Interviewer: The target is a DUF4428 domain-containing protein: MRKVYCDYCGRQAEYVDSKVIYGKSYGMMYLCRNCMAYVGVHKGTDKPLGRLANAELRCWKKRAHAVFDPLWQRGRFRGHRNAAYGWLAQKMGLPVEQTHIGMFDVAQCRKAIHIIENETRGGSSHG

The starting design is a 65-residue minibinder: DEIRRFKRRIRRLARQGFTKDELMEEAYRFISYLARANGYDDDEYDEFIFDDLFDLFEFIQDELR

The two are predicted to dock like this:
Amino acid sequence: MRKVYCDYCGRQAEYVDSKVIYGKSYGMMYLCRNCMAYVGVHKGTDKPLGRLANAELRCWKKRAHAVFDPLWQRGRFRGHRNAAYGWLAQKMGLPVEQTHIGMFDVAQCRKAIHIIENETRGGSSHG
Amino acid sequence: DEIRRFKRRIRRLARQGFTKDELMEEAYRFISYLARANGYDDDEYDEFIFDDLFDLFEFIQDELR
């Protein structure tokens, strides 16, 4: 049986249907009720997508996606998501297999945002 | 930006008397639409559901009190 632990308090997270939180099921998750931190799972598995995230981390992940995703959706890595993550991994000094925003903590999200904003800000000729 | 527009729509619908369940279904359809429009794979879609949809549920609950 897979055991997943909360990074915030160290307690074992529960593998639960999200309906226990919201009254309707929107999928399975690992939940720490003590910290109100959670994470979804890979489709068809019990493998967590990343680390359990409290509200603060979820907010930072959204900010990271907001600056990163355009790079492979329409920017310099258009159509090449894996290349965009490869570039980010190099800039952050992380192994490629550990470089997915869902796996980041707050510090990693902040660092990724800083790197990406410096890359895109340097391209502007007028402010 | 689309999320801000969606939140304004939710506030309007809440004032018109739409129920929590109706607004949560609207949020689910909206987030699912955004994930598809962004070209997310299954893992990114699942992440998007848990990161963005649940934040919208909290917003809806606050608006309905």

Where do they meet?

Designer: The target offers a loop around Lys24 and Tyr26, a strand and loop from Tyr38 to Lys43, and helical positions including Tyr22, Lys61, His65 and Arg81. The binder faces these with its second and third helices and the loop between them. Every structure and outcome here is computed, not measured. Each variant is compared with the template, the best design so far.

Interviewer: What happens to binding when the binder carries p.Phe57Ile?

Designer: It probably deteriorates, so the template stays. Phe57, in the third helix, rests against target Tyr22 and Tyr26. Branched isoleucine may fit those rings poorly, but the variant has no reliable pose to inspect.

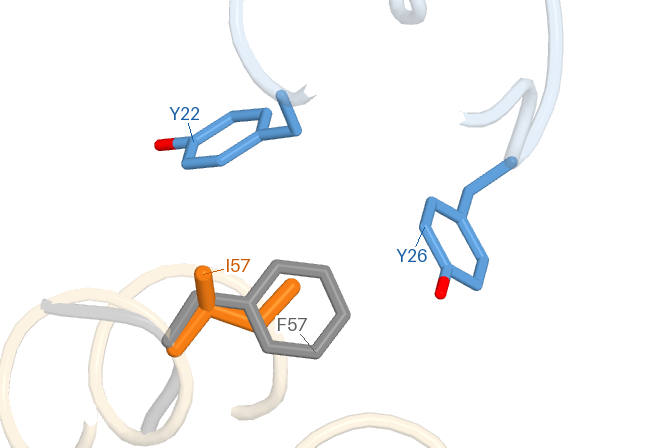
The p.Phe57Ile variant laid onto the template's pose near Tyr22 and Tyr26, with the old side chain gray, the new orange and target residues blue. Here and below, any dashes link polar atoms that lie close in one sampled model; the discussion ignores those that don't recur across predictions.

Interviewer: Is the variant with p.Asn38Ser and p.Phe54Ile a stronger binder?

Designer: No, it's predicted to be weaker, and is dropped. Binder Asn38 lies against target Gln73, while Phe54 only grazes target Tyr22 and Tyr38. The variant's placement is uncertain, and either edit could be responsible.

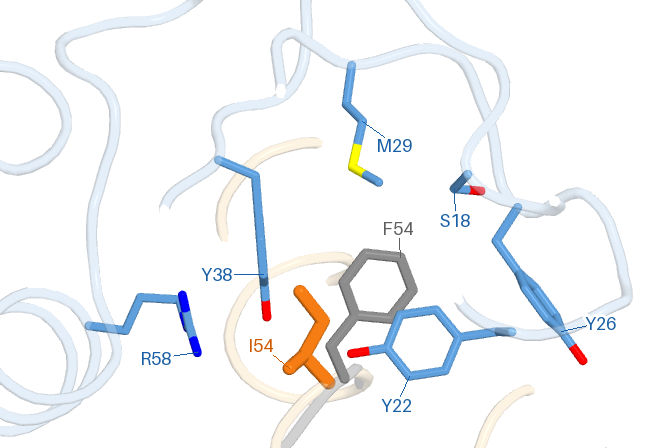
The p.Phe54Ile edit laid onto the template's pose, near target Tyr22, Tyr38 and Arg58.

Interviewer: Do p.Phe57Asn and p.Glu58Asp make a better binder than the template?

Designer: No, they're predicted to be on par, and the template stays. Asn57 keeps the contact with target Tyr22 but loses Tyr26, and neither acid at binder position 58 makes a steady contact. Position 57 apparently needs no ring, so isoleucine's problem may be its shape.

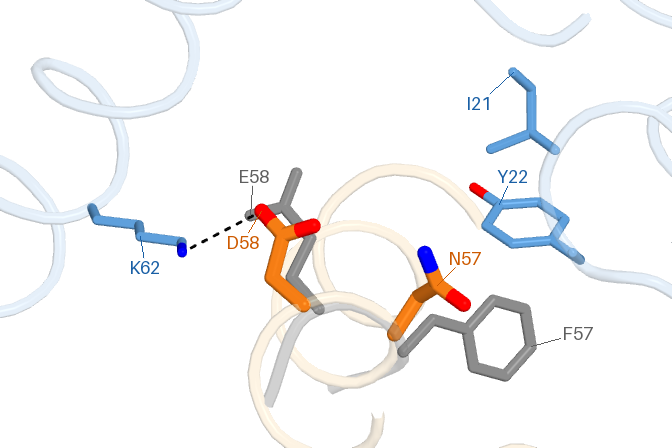
The p.Phe57Asn and p.Glu58Asp edits near target Ile21, Tyr22 and Lys62, with the old binder laid onto the new pose.

Interviewer: Up, down, or flat: binding after p.Asp51Leu?

Designer: Up, in the prediction, making this the template. Asp51, in the third helix, forms a salt bridge with target Lys61, whereas leucine nestles against target Arg58, Lys61 and Lys62. Those side chains have long hydrocarbon stems, and covering them may be worth more than one charge pair. Binder Phe54 also gains a backbone hydrogen bond to target Tyr22.

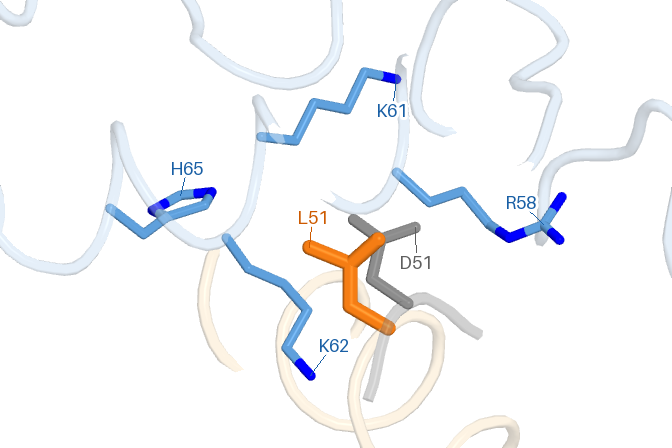
The p.Asp51Leu edit beside target Arg58, Lys61 and Lys62.

Interviewer: Do p.Tyr45Val and p.Phe54Leu weaken the interaction?

Designer: No, the modelled interaction tightens, and both carry forward. Binder position 45 has no steady contact either way. Leu54 keeps the backbone bond to target Tyr22 and touches Tyr38, but loses packing with Ile21 and Tyr22. Elsewhere, binder Phe48 meets target His65, and binder Glu44 no longer sits close to the like-charged target Asp69. These shifts may help, though neither edit can be credited alone.

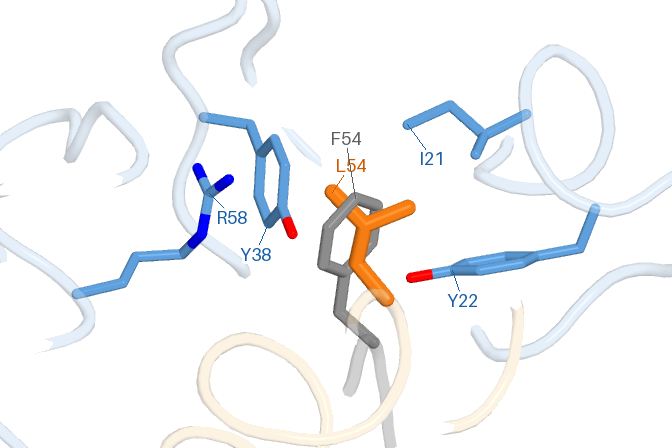
The p.Phe54Leu edit among target Ile21, Tyr22 and Tyr38.

Interviewer: So if I introduce p.Glu47Arg, does binding go down?

Designer: Yes, it's predicted to drop sharply, so Glu47 stays. This third-helix glutamate leans on target His65 and hydrogen-bonds to it. Arginine brings bulk and positive charge to an already basic surface, which may be why no credible pose emerges.

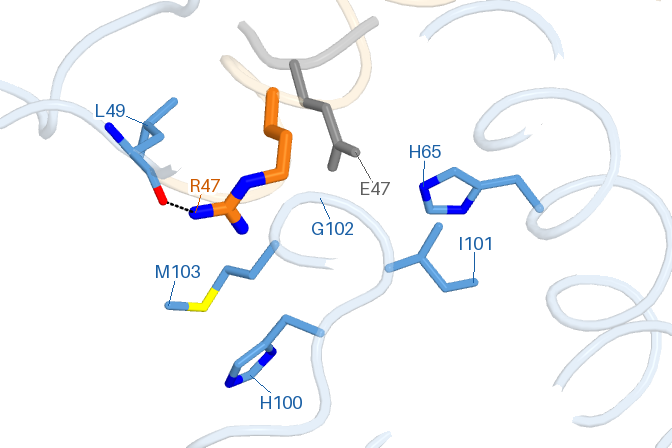
The p.Glu47Arg edit near target His65, Ile101 and Gly102.

Interviewer: What happens with p.Phe50Val and p.Leu51Ser?

Designer: Binding probably deteriorates severely, and both are discarded. Binder Phe50 covers target Ser18, Met29, Tyr38 and Gly40, while Leu51 covers the basic stems. Shrinking both plausibly removes too much packing, but there is no dependable pose to confirm it.

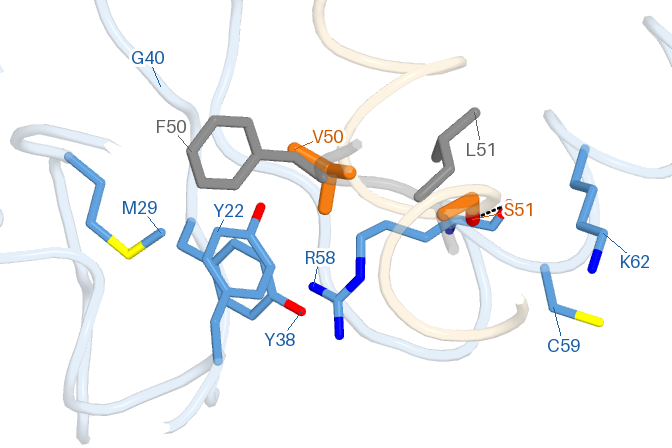
The p.Phe50Val and p.Leu51Ser edits near target Met29, Tyr38, Arg58 and Lys62.

Interviewer: Is the variant with p.Met24Ile and p.Leu54Phe stronger?

Designer: Yes, it's predicted to be, and becomes the template. The restored Phe54 regains target Ile21. In the second helix, Ile24 keeps target Tyr26 but gives up Tyr22, and binder Glu25 gains a hydrogen bond to Tyr26. Improvements have now come with both residues at 54, so the earlier gain need not have been leucine's.

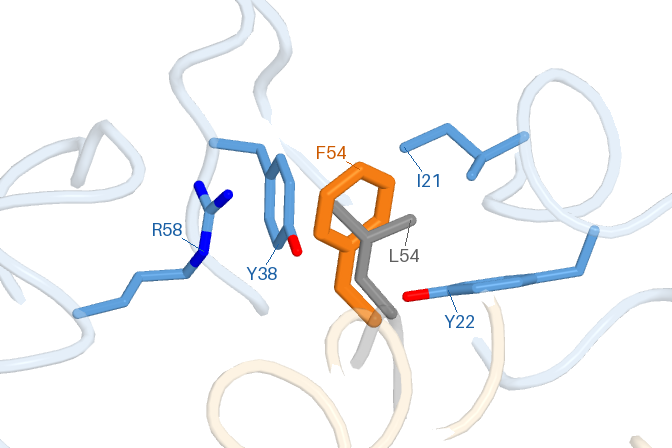
The p.Leu54Phe edit among target Ile21, Tyr22 and Tyr38.

Interviewer: Do p.Glu25Thr, p.Tyr40Arg and p.Asp43Ser beat the template?

Designer: No, they make a poorer predicted binder, and none is kept. Thr25 loses the salt bridge to target Lys24. In the binder's loop, Arg40 pairs with target Asp69 but forfeits tyrosine's contacts with Trp72 and Gln73. Ser43 loses the hydrogen bond to target His42. One new charge pair seemingly cannot repay these losses.

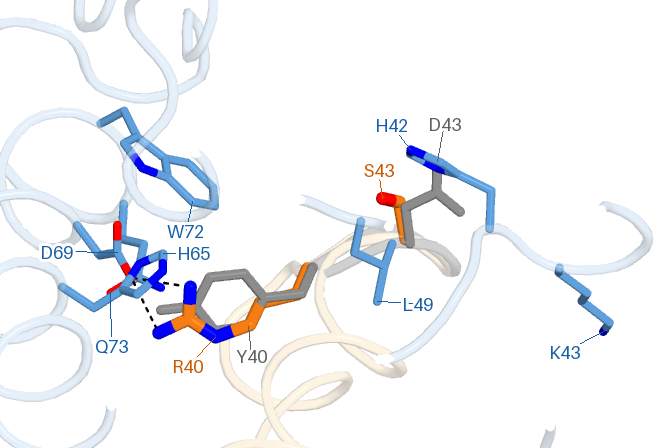
The p.Tyr40Arg and p.Asp43Ser edits near target His42, Asp69, Trp72 and Gln73.

Interviewer: Up, down, or flat after p.Tyr28Ile and p.Asp41Thr?

Designer: Far down, by prediction, so the template stands. Ile28 still touches target Tyr26, although binder Glu25 loses its hydrogen bond there. Neutral Thr41 gives up the salt bridge to target Arg81, and binder Asp42 loses its bridge to target Lys43. The vanished polar links probably contribute.

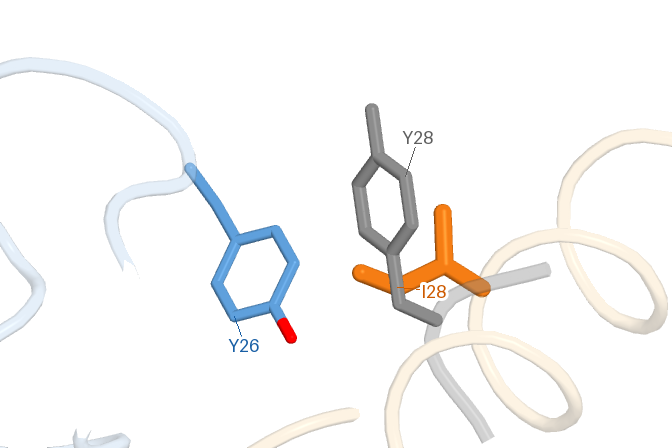
The p.Tyr28Ile edit beside target Tyr26.

Interviewer: Does p.Phe50Asp weaken the interaction?

Designer: No, the predicted interaction is essentially unaffected, and the template keeps Phe50. The ring's broad packing gives way to contact with target Val39, a hydrogen bond to the backbone of target Gly40, and one from the binder's backbone to target Tyr38. Polar bonding along this strand appears to compensate for the lost bulk.

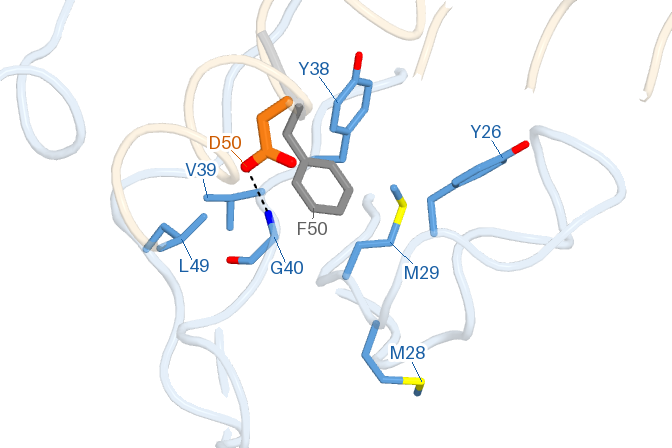
The p.Phe50Asp edit beside target Tyr38, Val39 and Gly40.

Interviewer: If I introduce p.Asn38Arg, p.Gly39Ala and p.Asp43Val, does binding go down?

Designer: Yes, it drops in the model, and none carries forward. Arg38 retains the backbone bond to target Gln73, and Ala39 loses a faint contact with target Trp72. Val43 touches target His42 but cannot hydrogen-bond through its side chain. Binder Tyr40 also loses its bonds to target Asp69 and Gln73, suggesting a disturbed loop.

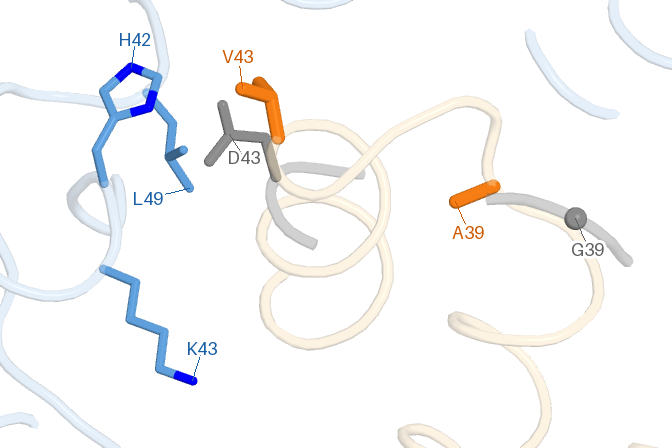
The p.Asp43Val and p.Gly39Ala edits, with target His42, Lys43 and Leu49.

Interviewer: What happens with p.Asp21Ser and p.Asp42Ile?

Designer: Binding probably deteriorates a great deal, leaving the template unchanged. Asp21 only brushes target Tyr22 and Tyr26, and serine has no steady partner. Ile42 touches target Lys43 but loses the salt bridge. Removing two acids may hurt against a basic target, though these contacts hardly explain so large a drop.

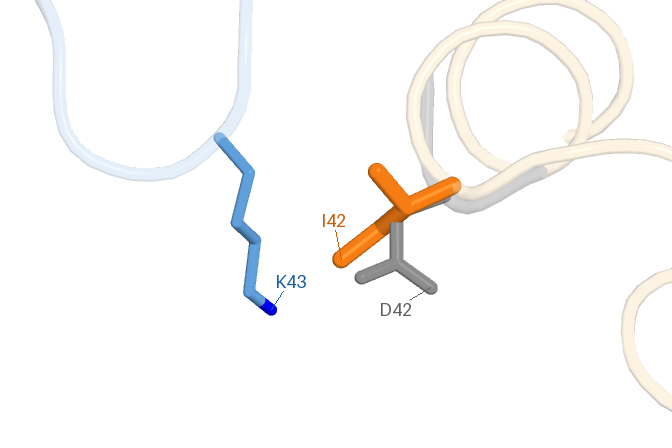
The p.Asp42Ile edit beside target Lys43.

Interviewer: Is the variant with p.Tyr40Met, p.Asp43Glu and p.Phe50Leu stronger?

Designer: No, it's predicted to be much weaker, and is set aside. Methionine lacks the hydroxyl suited to target Asp69 and Gln73, glutamate may overreach target His42, and leucine offers less surface near target Tyr38. Without a trustworthy pose, these remain guesses.

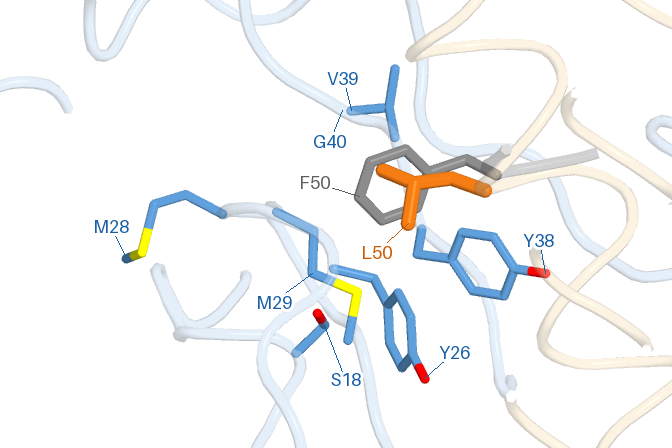
The p.Phe50Leu edit near target Met29, Tyr38 and Gly40.

Interviewer: Do p.Glu25Asp, p.Asn38Lys and p.Phe50Asp outperform the template?

Designer: Yes, this is the better predicted binder and the new template. The shorter Asp25 keeps the salt bridge to target Lys24, packs against it, and adds a backbone hydrogen bond to target Tyr26. Lys38 retains the backbone bond to target Gln73, and Asp50 repeats its bonds along the strand, though binder Asp42 loses its salt bridge. Since p.Phe50Asp alone is level, the gain probably involves one or both other edits.

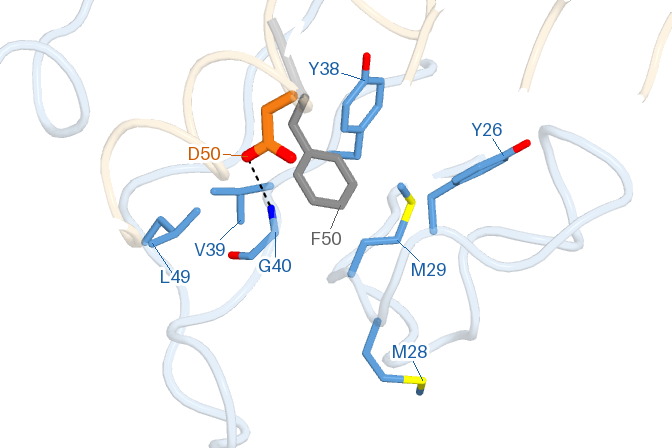
The p.Phe50Asp edit near target Tyr38, Val39 and Gly40.

Interviewer: Up, down, or flat after p.Ile24Met, p.Asp46Lys and p.Leu56Phe?

Designer: Up, as modelled, and all three enter the template. Met24 reaches target Tyr22 as well as Tyr26. Lys46 lies against target Lys43, which aspartate scarcely reaches, and binder position 56 has no steady contact either way. Binder Lys20 regains a hydrogen bond to target Tyr22's backbone, and binder Asp42 its bridge to Lys43. These restored links may outweigh having two lysines together.

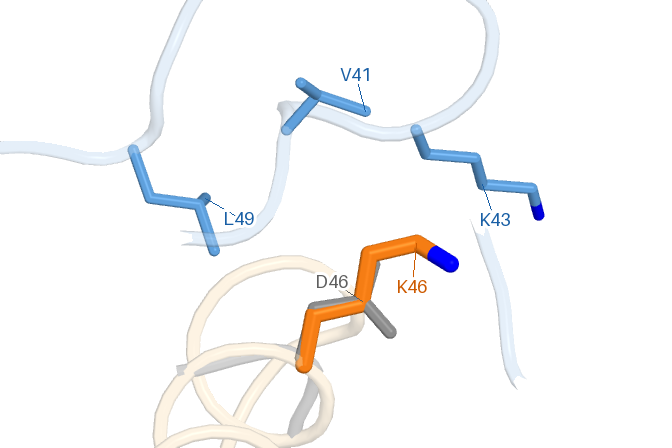
The p.Asp46Lys edit near target Val41, Lys43 and Leu49.

Interviewer: Do p.Met24Phe, p.Tyr28Trp and p.Asp42Leu weaken the interaction?

Designer: Yes, greatly, the prediction says, so the template stays. Larger side chains may crowd target Tyr22 and Tyr26, and leucine cannot pair with the charge of target Lys43. The variant finds no convincing pose, so the cause stays open.

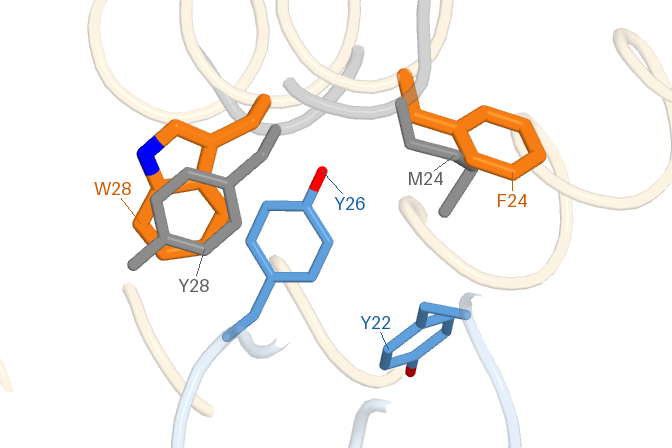
The p.Met24Phe and p.Tyr28Trp edits near target Tyr22 and Tyr26.

Interviewer: If I introduce p.Asp50Gln and p.Leu51Asp, does binding go down?

Designer: Yes, it's expected to drop, and neither is kept. Gln50 loses target Val39 and the bond to Gly40. Asp51 recovers the salt bridge to target Lys61 but packs only against Arg58, and binder Glu47 loses its bond to target His65. That fits the earlier preference for leucine, although glutamine may share the blame.

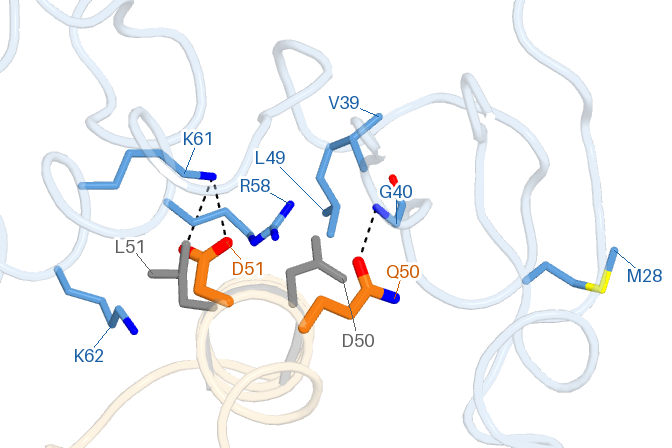
The p.Asp50Gln and p.Leu51Asp edits near target Val39, Gly40, Arg58 and Lys61.

Interviewer: Which design is best overall?

Designer: The current template, with a confidently modelled interface and far better predicted binding than the start: DEIRRFKRRIRRLARQGFTKDELMDEAYRFISYLARAKGYDDDEVKEFIDLDLFDFFEFIQDELR

It carries p.Glu25Asp, p.Asn38Lys, p.Tyr45Val, p.Asp46Lys, p.Phe50Asp, p.Asp51Leu and p.Leu56Phe.

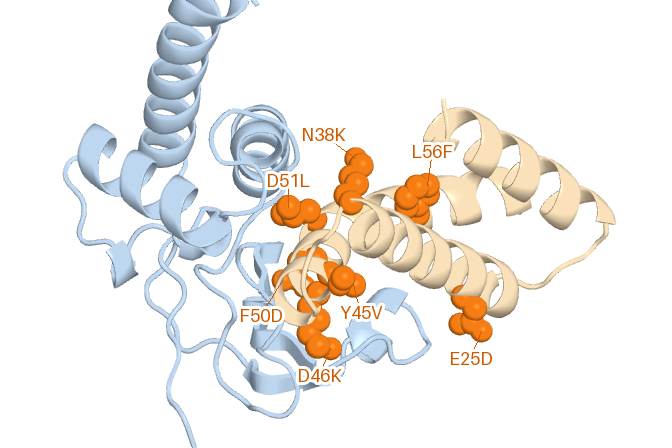
The final complex, with the target pale blue, the binder pale orange and side chains that differ from the start as orange spheres.

Interviewer: What does this target want from a binder?

Designer: The predictions favor hydrophobic packing surrounded by well-placed acids. The clearest single-edit evidence is for leucine at binder position 51, across the stems of target Arg58, Lys61 and Lys62, and for keeping Glu47 at target His65. Position 50 accepts phenylalanine for packing or aspartate for hydrogen bonds.

Combined edits give softer support for binder Tyr40 against target Asp69, Trp72 and Gln73, and for aspartates at 25, 42 and 43, facing target Lys24, Lys43 and His42. Binder Met24, Tyr28 and Phe54 supply packing around target Tyr22 and Tyr26.

The predictions disfavor arginine at 47 and isoleucine at 57. More tentatively, they argue against shrinking 50 and 51 together, enlarging 24 and 28 together, or stripping the acids from binder positions 41 to 43.